# Editing a minibinder against a Eubacteriales peptidase A2 domain

An exposed protein strand poses a double problem for a binder. Its backbone amides and carbonyls need partners to replace the water they lose, while the side chains around them need neighbours of matching size and polarity. The site here is built mostly from strands of a peptidase A2 domain-containing protein from Eubacteriales, and the sequence shown may be just one domain of it. Nothing is measured in a lab: every structure and outcome comes from a model's prediction.

Target sequence: MNGYRAGKKYTTHFSAFRRRSNSGRDGSNLVIIIPIRSSRHLVETYIQIYDAQRQATAYVALDTGAVFTVITPALARQIGLKDSLGALPVVSATGSQQANRYRVGCIQPGSEKITNLEVVVLNLPVQLKLDGLLGLNFLSRFITTFDYSAMEVRLQRLT

Starting minibinder, 65 residues: MRTFVILILKNGVDGELVVTVEEDEDGEVTADVTYDGKTRRVPRDRLEVLRDGDVPVVILTVELP

Structure prediction before any mutation:
């Protein structure tokens, strides 16, 4: 009996640069750093999204061009959304369709909870391979720095 | 990508960090951060692993000198 398996090892590089100091306020300056991958066109990340007692990890893109945050029907079912806030007409090149609205919570990795986030449930093109898009109602909570020199995005909560 | 790593810095650093994540056969995850030529083990209470998505997501909260 002579079989051993080595553990799996993964290595990731971050280029983290110190921002100019906020004179003496270091204790309140958490920064979330998300890698930008050169092979991707969108800035994509993971978030936790929840309603009531169910939670899921979702793969999403940051979308400064979207007013609303969008999640797929599959993700909505996974977290058990059931109390619709009503429907919203969504206009596309092929016409108008109704999309249900819901209120959810979001946990950005590392402690920041965003409550009462309104989402719209819509299918996304399957080739995107995304569970959702984080729109302006999410992004307006942060100072967001897109740093293509360091290949990272930094999120800092607005006070 | 086999693992997605998200870094949370409690203070700024200057330069590059290398994060090495290991997972044993029992699913136990450890992480080391290398900065300025020195390698430090990330304490367990500063490491979170999310497994309900399509890849493991490893979230590290780090404070460097």
């Amino acid at each position: 009996m002579n079989g051993y398996r080595a553990g799996k090892k993964y290595t990731t590089h971050f280029s983290a640069f110190r921002r100019r100091s906020n004179s003496g306020r270091d204790g309140s300056n958490l920064v979330i750093i998300i890698p930008i991958r050169s092979s991707r066109h969108l800035v994509e990340t993971y978030i936790q999204i929840y309603d009531a007692q169910r939670q899921a990890t979702a793969y999403v893109a940051l979308d400064t061009g979207a007013v609303f945050t969008v999640i797929t029907p599959a993700l909505a079912r996974q977290i058990g959304l059931k109390d619709s806030l009503g429907a919203l007409p969504v206009v596309s090149a092929t016409g108008s369709q109704q999309a249900n609205r819901y209120r959810v919570g979001c946990i950005q990795p590392g402690s920041e909870k965003i409550t009462n986030l309104e989402v719209v449930v819509l299918n996304l093109p399957v080739q995107l391979k995304l569970d959702g898009l984080l729109g302006l109602n999410f992004l307006s909570r942060f100072i967001t720095t897109f740093d293509y020199s360091a290949m990272e995005v930094r999120l800092q909560r607005l006070t | 990508m086999r693992t997605f790593v998200i870094l949370i810095l409690k203070n700024g650093v200057d330069g590059e960090l290398v994060v090495t994540v290991e997972e044993d056969e029992d699913g136990e995850v450890t992480a080391d951060v290398t900065y300025d030529g020195k390698t430090r083990r990330v304490p367990r209470d500063r490491l979170e692993v999310l497994r309900d998505g399509d890849v493991p997501v490893v979230i590290l909260t780090v404070e460097l000198p």

The starting binder pairs its first strand with target Val31 and Ile33, and its second with the target stretch from Lys8 to Ala16. Its later strands and a loop reach target Tyr46, Gln48 and Thr57.

A script picks each round's edits and applies them to the parent, the best design so far. Edited residues always belong to the binder, and the residues they contact belong to the target.

## Round 1: I8V

Ile8, in the binder's first strand, rests against target Gly110. Scoring places I8V above the parent in predicted binding.

Val8 keeps that contact and adds target Leu30 and Ser111. Binder Glu48 gains a hydrogen bond to target Gln48, and binder Ile59 shifts from Pro109 to Gly110, while binder Ile6 and Glu25 lose contacts. Valine keeps the branched shape that suits a strand with one carbon fewer, which may let the binder settle more snugly. The edit is carried forward.

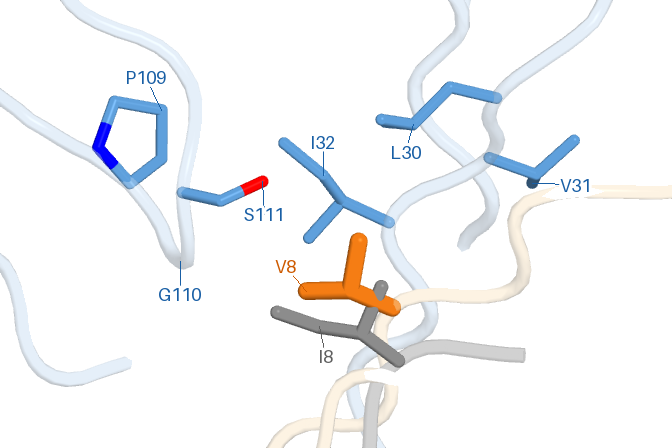
I8V beside target Leu30, Gly110 and Ser111, with the old side chain in gray, the new one in orange and target residues in blue. Here and below, any dashes link polar atoms that lie close in one sampled model; the discussion ignores those that don't recur across predictions.

## Round 2: F4Y+K10M+E25L+D54Q

Binder Phe4 sits among target Ile34, Pro35, Thr45 and Tyr46, while Lys10 only grazes Asn29 and Leu30. In the binder's loops, Glu25 hydrogen-bonds to target Tyr4 and Asp54 to Tyr46. For this variant, the interface is predicted to bind far worse.

The model cannot place the binder reliably. Adding a hydroxyl in a largely nonpolar pocket could be costly, as could replacing two hydrogen-bonding carboxylates, but the effects cannot be separated. The parent stays.

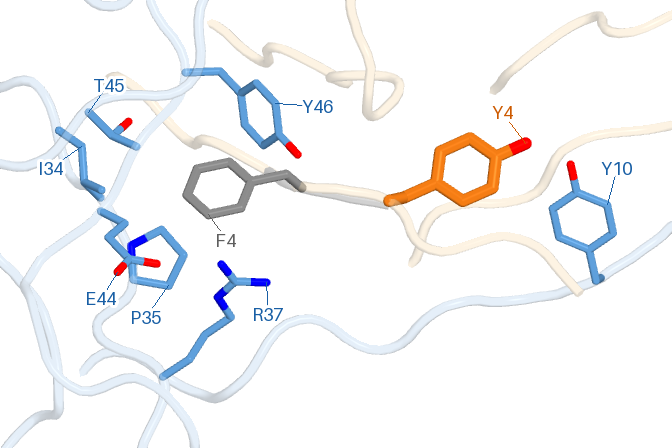
F4Y near target Ile34, Pro35, Thr45 and Tyr46, with the variant laid onto the parent's pose.

## Round 3: F4Y+V19I+T20S+D52N

Binder Phe4 occupies the same pocket. In the second strand, Val19 meets target Phe14 through both backbone and side chain, and Thr20 touches Thr11. Loop residue Asp52 hydrogen-bonds to the side chain and backbone of target Thr57. By the model's reckoning, this variant is a much weaker binder than the parent.

Again no dependable pose emerges, though each change is chemically modest. Sharing F4Y with round 2 makes the tyrosine a suspect, without isolating it. All four edits are dropped.

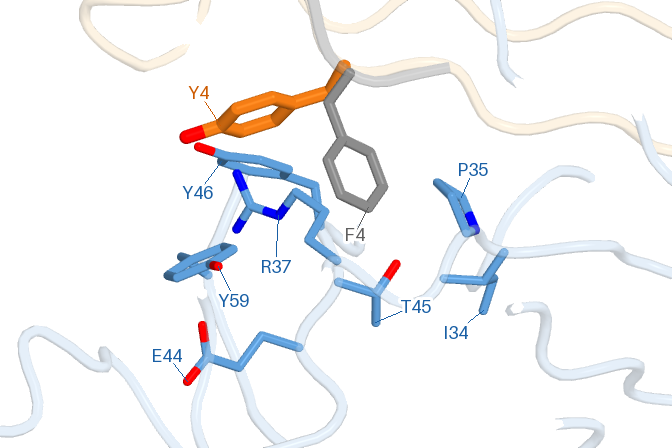
F4Y superimposed on the parent's pose, among target Ile34, Pro35, Arg37 and Tyr46.

## Round 4: V13D

Val13, in the loop between the binder's first two strands, brushes target Arg19. The short version for V13D: likely no change in binding.

Asp13 forms a backbone hydrogen bond with target Phe17, but no salt bridge to the nearby arginines appears. The side chain probably faces mostly water, where a charge costs and earns little. The parent keeps Val13.

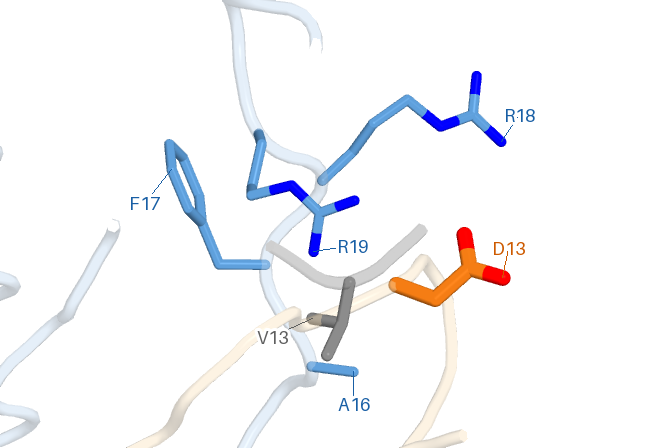
V13D beside target Phe17, Arg18 and Arg19.

## Round 5: G12P+G15A+L50F

Binder Gly12, in that same loop, has no lasting contact, and Gly15, at the start of the second strand, barely reaches target Phe17. Leu50, in the fifth strand, lies against Gln48 and Thr57. Scoring puts the variant's predicted binding above the parent's.

Pro12 now rests on target Asn29 and Val31, Ala15 makes a backbone hydrogen bond with Ala16, and Phe50 covers the same residues as the leucine. Binder Asn11 and Asp14 gain hydrogen bonds to the backbone of target Asn29 and Arg18, although binder Glu48 and Asp52 each lose one. Replacing two flexible glycines plausibly holds the loop in a shape that fits, but the phenylalanine may contribute too. All three edits enter the parent.

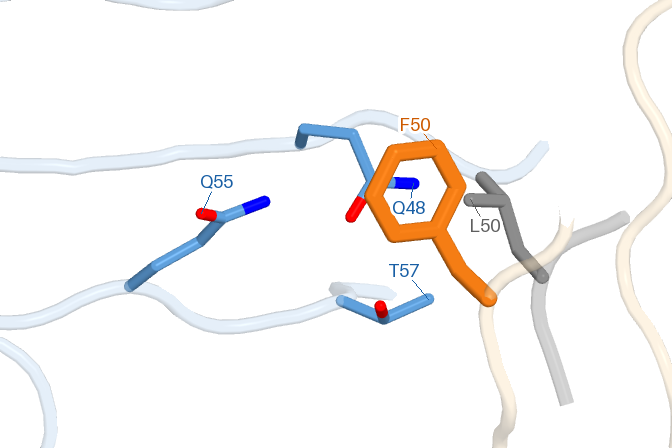
L50F beside target Gln48, Gln55 and Thr57.

## Round 6: V5T+E22Y+D52N

Binder Val5, in the first strand, touches target Thr12 and Phe14. Glu22, in the second, lies against Lys9, and Asp52 now hydrogen-bonds to Tyr46. For this variant, the modelled interface binds far worse.

No trustworthy pose is found. Two negative charges disappear, one beside a target lysine, which may weaken electrostatic attraction. D52N also appears in round 3, but neither round tests it alone. The parent is unchanged.

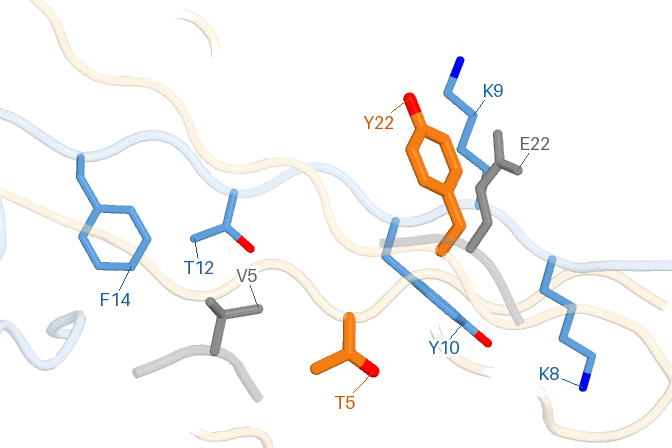
V5T and E22Y near target Lys9, Thr12 and Phe14, with the variant laid onto the parent's pose.

## Round 7: V8I+V18T+F50Q

Binder Val8 touches target Ser111, Val18 lies against His13, and Phe50 covers Gln48 and Thr57. The model reckons this variant a weaker binder than the parent.

Ile8 contacts target Leu30 and Gly110, while Thr18 leaves His13 and only skims Phe14 and Ser15. Gln50 hydrogen-bonds to Gln48 but gives up Thr57. Binder Asp52 and Asp54 also find new hydrogen bonds, so such bonds alone do not ensure a gain. Undoing I8V probably hurts, given round 1, and lost nonpolar packing may add to the cost. None of the edits is kept.

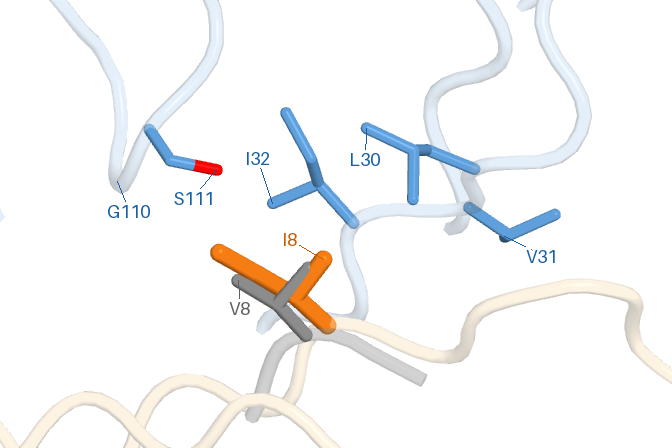
V8I near target Leu30, Gly110 and Ser111.

## Round 8: M1K+I6E+V13F+E16H

Binder Met1 rests on target Arg37 and Tyr46. Ile6, in the first strand, lightly touches several residues, including Ile32, Ile33 and Ile34. Val13 grazes Ala16 and Phe17, and Glu16 hydrogen-bonds to Ser15. The short version: likely much worse binding.

The binder adopts a different pose, with Glu6 against target Lys9 and the other three new residues making no persistent contact. A carboxylate may be unwelcome in the greasy surroundings of Ile6, though any of the edits could contribute. The parent stands.

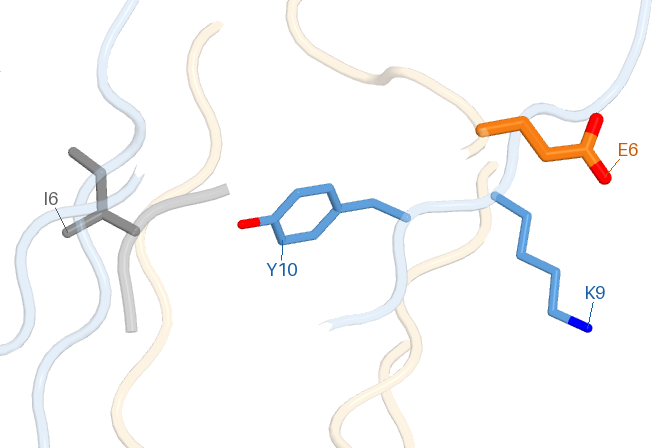
I6E near target Lys9 and Tyr10, with the parent laid onto the variant's pose.

## Round 9: R2L+T20L+E25S

Binder Arg2 lies against target Tyr10, Thr20 touches Lys9, and Glu25 just reaches Arg5. Scoring ranks the variant below the parent in predicted binding.

Leu2 has no stable partner, Leu20 still touches target Lys9, and Ser25 makes a backbone hydrogen bond with Ala6. Binder Phe4 loses target Ile34. Arginine's long, flat-ended side chain may suit the tyrosine ring better than leucine does, but this is not isolated. The edits are set aside.

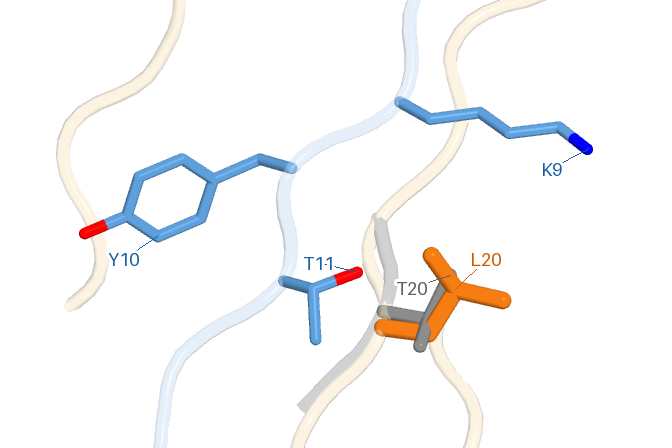
T20L beside target Lys9, Tyr10 and Thr11.

## Round 10: I6V+L9E+V13A

Binder Ile6 and Val13 make only the glancing contacts described in round 8. Leu9, in the first strand, pairs its backbone with target Val31 and leans on Ile33. For this variant, the interface is expected to bind far worse.

The model finds no convincing placement. L9E is the likeliest cause, since it brings a charge against nonpolar residues while the other edits merely trim side chains. The parent is retained.

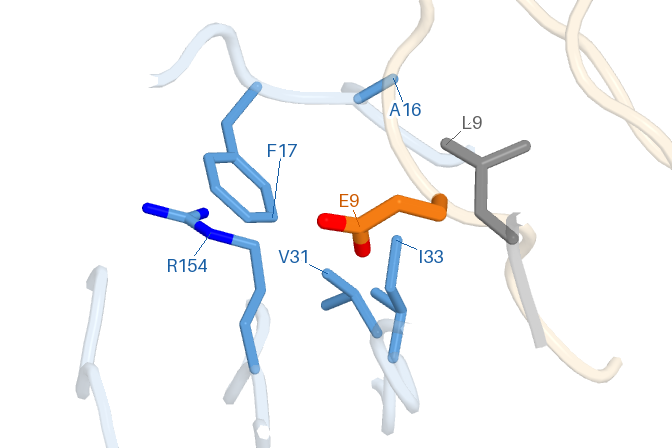
L9E near target Val31 and Ile33, with the variant laid onto the parent's pose.

## Round 11: V5R+E22Q+D52E+V55T

Binder Val5 touches target Thr12 and Phe14, and Glu22 touches Lys9. Asp52 hydrogen-bonds to Tyr46, which loop residue Val55 also brushes. By the model's reckoning, this is a far weaker binder than the parent.

The pose is too uncertain to read contacts from. Arginine may be too long and too charged for the space beside target Phe14. Binder Glu22 and Asp52 are also both replaced, as in round 6, so the cause stays open. Nothing is carried forward.

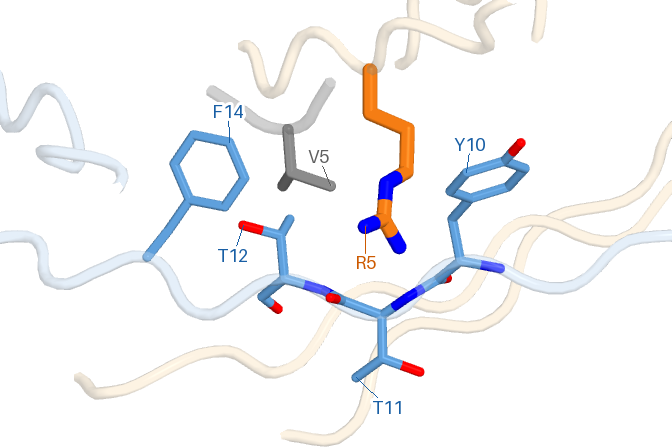
V5R beside target Tyr10, Thr12 and Phe14.

## Round 12: A15R

Binder Ala15 makes a backbone hydrogen bond with target Ala16. The short version for A15R: likely worse binding.

Arg15 holds no regular contact. The hydrogen bonds from binder Asn11 and Asp14 to the target backbone vanish as well, and binder Phe4 loses target Ile34. A long, positive side chain near target Arg18 may push the whole loop out of position. Ala15 stays.

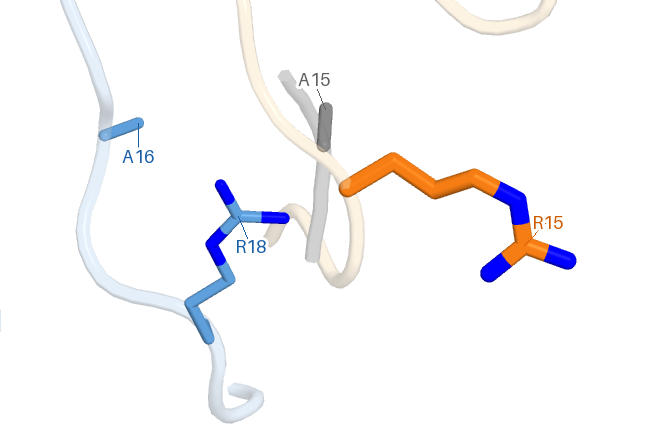
A15R near target Ala16 and Arg18.

## Round 13: M1P+T3Y+V5T+E25P

Binder Met1 rests on target Arg37 and Tyr46, Thr3 on Tyr10, and Val5 on Thr12 and Phe14. Glu25 barely reaches Arg5. Scoring sets the variant above the parent in predicted binding.

Tyr3 lies against target Tyr10, Thr5 keeps Phe14, and both prolines touch the target only lightly. Binder Ile6 gains target Ile34, binder Glu22 gains Gly7, and binder Asp52 trades Tyr46 for the backbone of Thr57. Aromatic packing and stiffer loops could both help, but no single edit can be credited. Threonine, close to valine in shape, is tolerated here, so V5T alone is unlikely to explain round 6. All four edits join the parent.

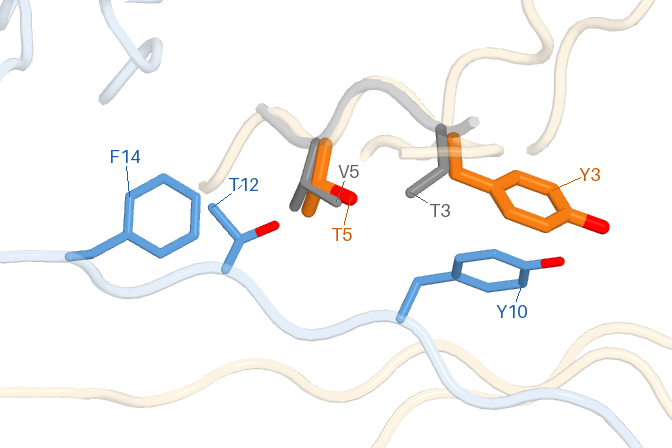
V5T and T3Y beside target Tyr10, Thr12 and Phe14.

## Round 14: L7I+A15Y+E16R+L17F

Binder Leu7 touches target Phe14 and Ile33 and pairs its backbone with the latter. Ala15 and Leu17 pair with Ala16 and Phe14 respectively, and Glu16 hydrogen-bonds to Ser15. For this variant, the computed interface binds far worse.

All three backbone pairings survive, and Phe17 adds packing against target Phe14. However, Arg16 loses the Ser15 bond, and binder Phe4, Thr5 and Ile6 each lose a contact. Bulkier side chains may crowd the strands, though the contacts do not explain so large a drop. The parent remains.

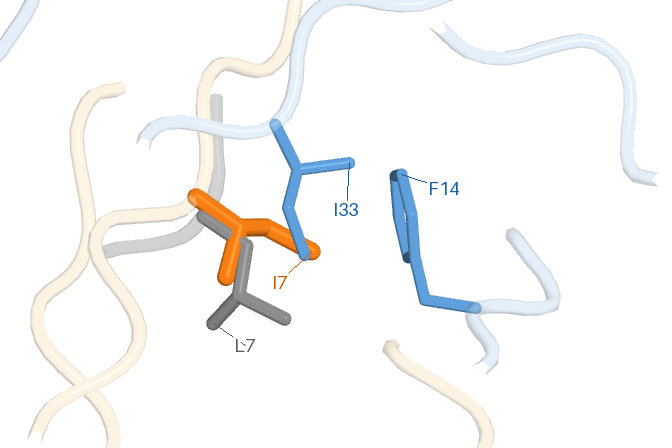
L7I against target Phe14 and Ile33.

## Round 15: V13L+D14G+E23Y+D24L

Binder Val13 skims target Ala16, Phe17 and Arg18, while Asp14 rests on Phe17 and hydrogen-bonds to the backbone of Arg18. At the far end of the second strand, Glu23 pairs with the backbone of Lys8 and Asp24 grazes Gly7. The model rates this variant a much weaker binder than the parent.

It yields no reliable pose. Three acidic residues disappear opposite a target segment rich in lysine and arginine, and glycine may loosen the loop. Either could contribute. The edits are discarded.

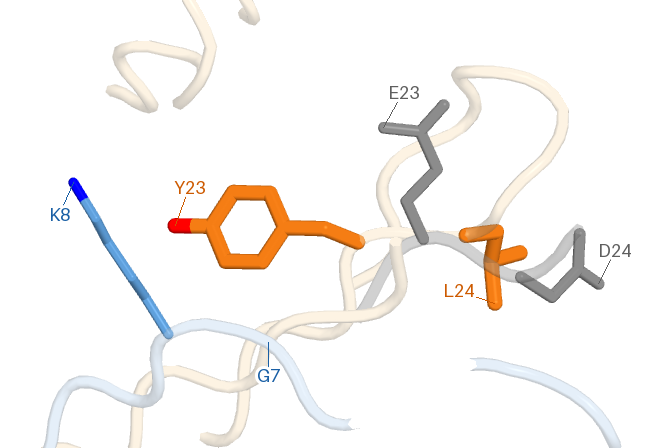
E23Y and D24L near target Gly7 and Lys8, with the variant laid onto the parent's pose.

## Round 16: I59V

Ile59, in the binder's sixth strand, touches target Gly110. The short version for I59V: binding likely unchanged.

Val59 keeps the same contact, suggesting that the extra carbon matters little. The parent keeps Ile59.

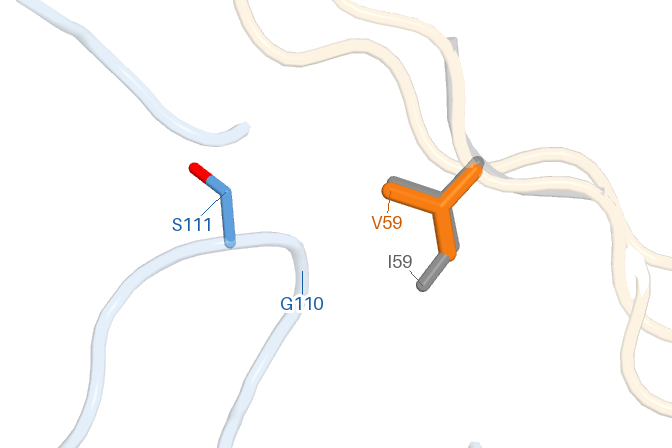
I59V beside target Gly110 and Ser111.

## The resulting design

The best design is the round 13 variant, which carries M1P+T3Y+V5T+I8V+G12P+G15A+E25P+L50F. It is predicted to bind far better than the start, and the model is confident in its interface.

Final sequence: PRYFTILVLKNPVDAELVVTVEEDPDGEVTADVTYDGKTRRVPRDRLEVFRDGDVPVVILTVELP

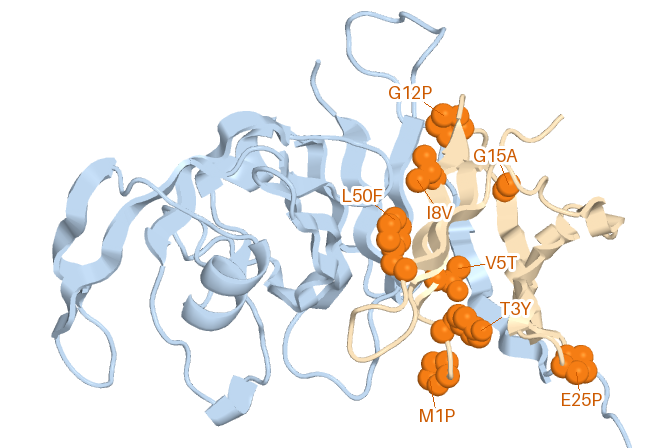
The whole final complex, with the target in pale blue, the binder in pale orange and the side chains that differ from the start as orange spheres.

## What this target wants from a binder

The predictions favor two strands that pair with the target's backbone. Binder Leu7, Leu9 and Asn11 run along target Ile33, Val31 and Asn29, while the odd-numbered binder positions from 15 to 23 run from target Ala16 back to Lys8. Between the strands, the preferred loop has Pro12 and a small Ala15.

Around that frame, the models favor close, mostly nonpolar packing. Binder Phe4 fills the pocket by target Ile34, Pro35 and Tyr46, and Arg2 and Tyr3 meet target Tyr10. Binder Thr5, Leu7 and Val19 surround target Phe14, and Phe50 covers target Gln48. Binder position 8 prefers valine to isoleucine, whereas position 59 accepts either and position 13 accepts valine or aspartate. Acidic side chains supply polar contacts: binder Asp14, Glu16, Asp52 and Asp54 hydrogen-bond to target Arg18, Ser15, Thr57 and Tyr46 respectively.

The clearest thing to avoid is arginine at binder position 15, which lowers predicted binding on its own. The predictions also disfavor variants with tyrosine at position 4, charges at positions 5, 6 or 9, or fewer acidic residues facing the target's basic segment. Those cautions are less certain, because each comes from edits made in combination.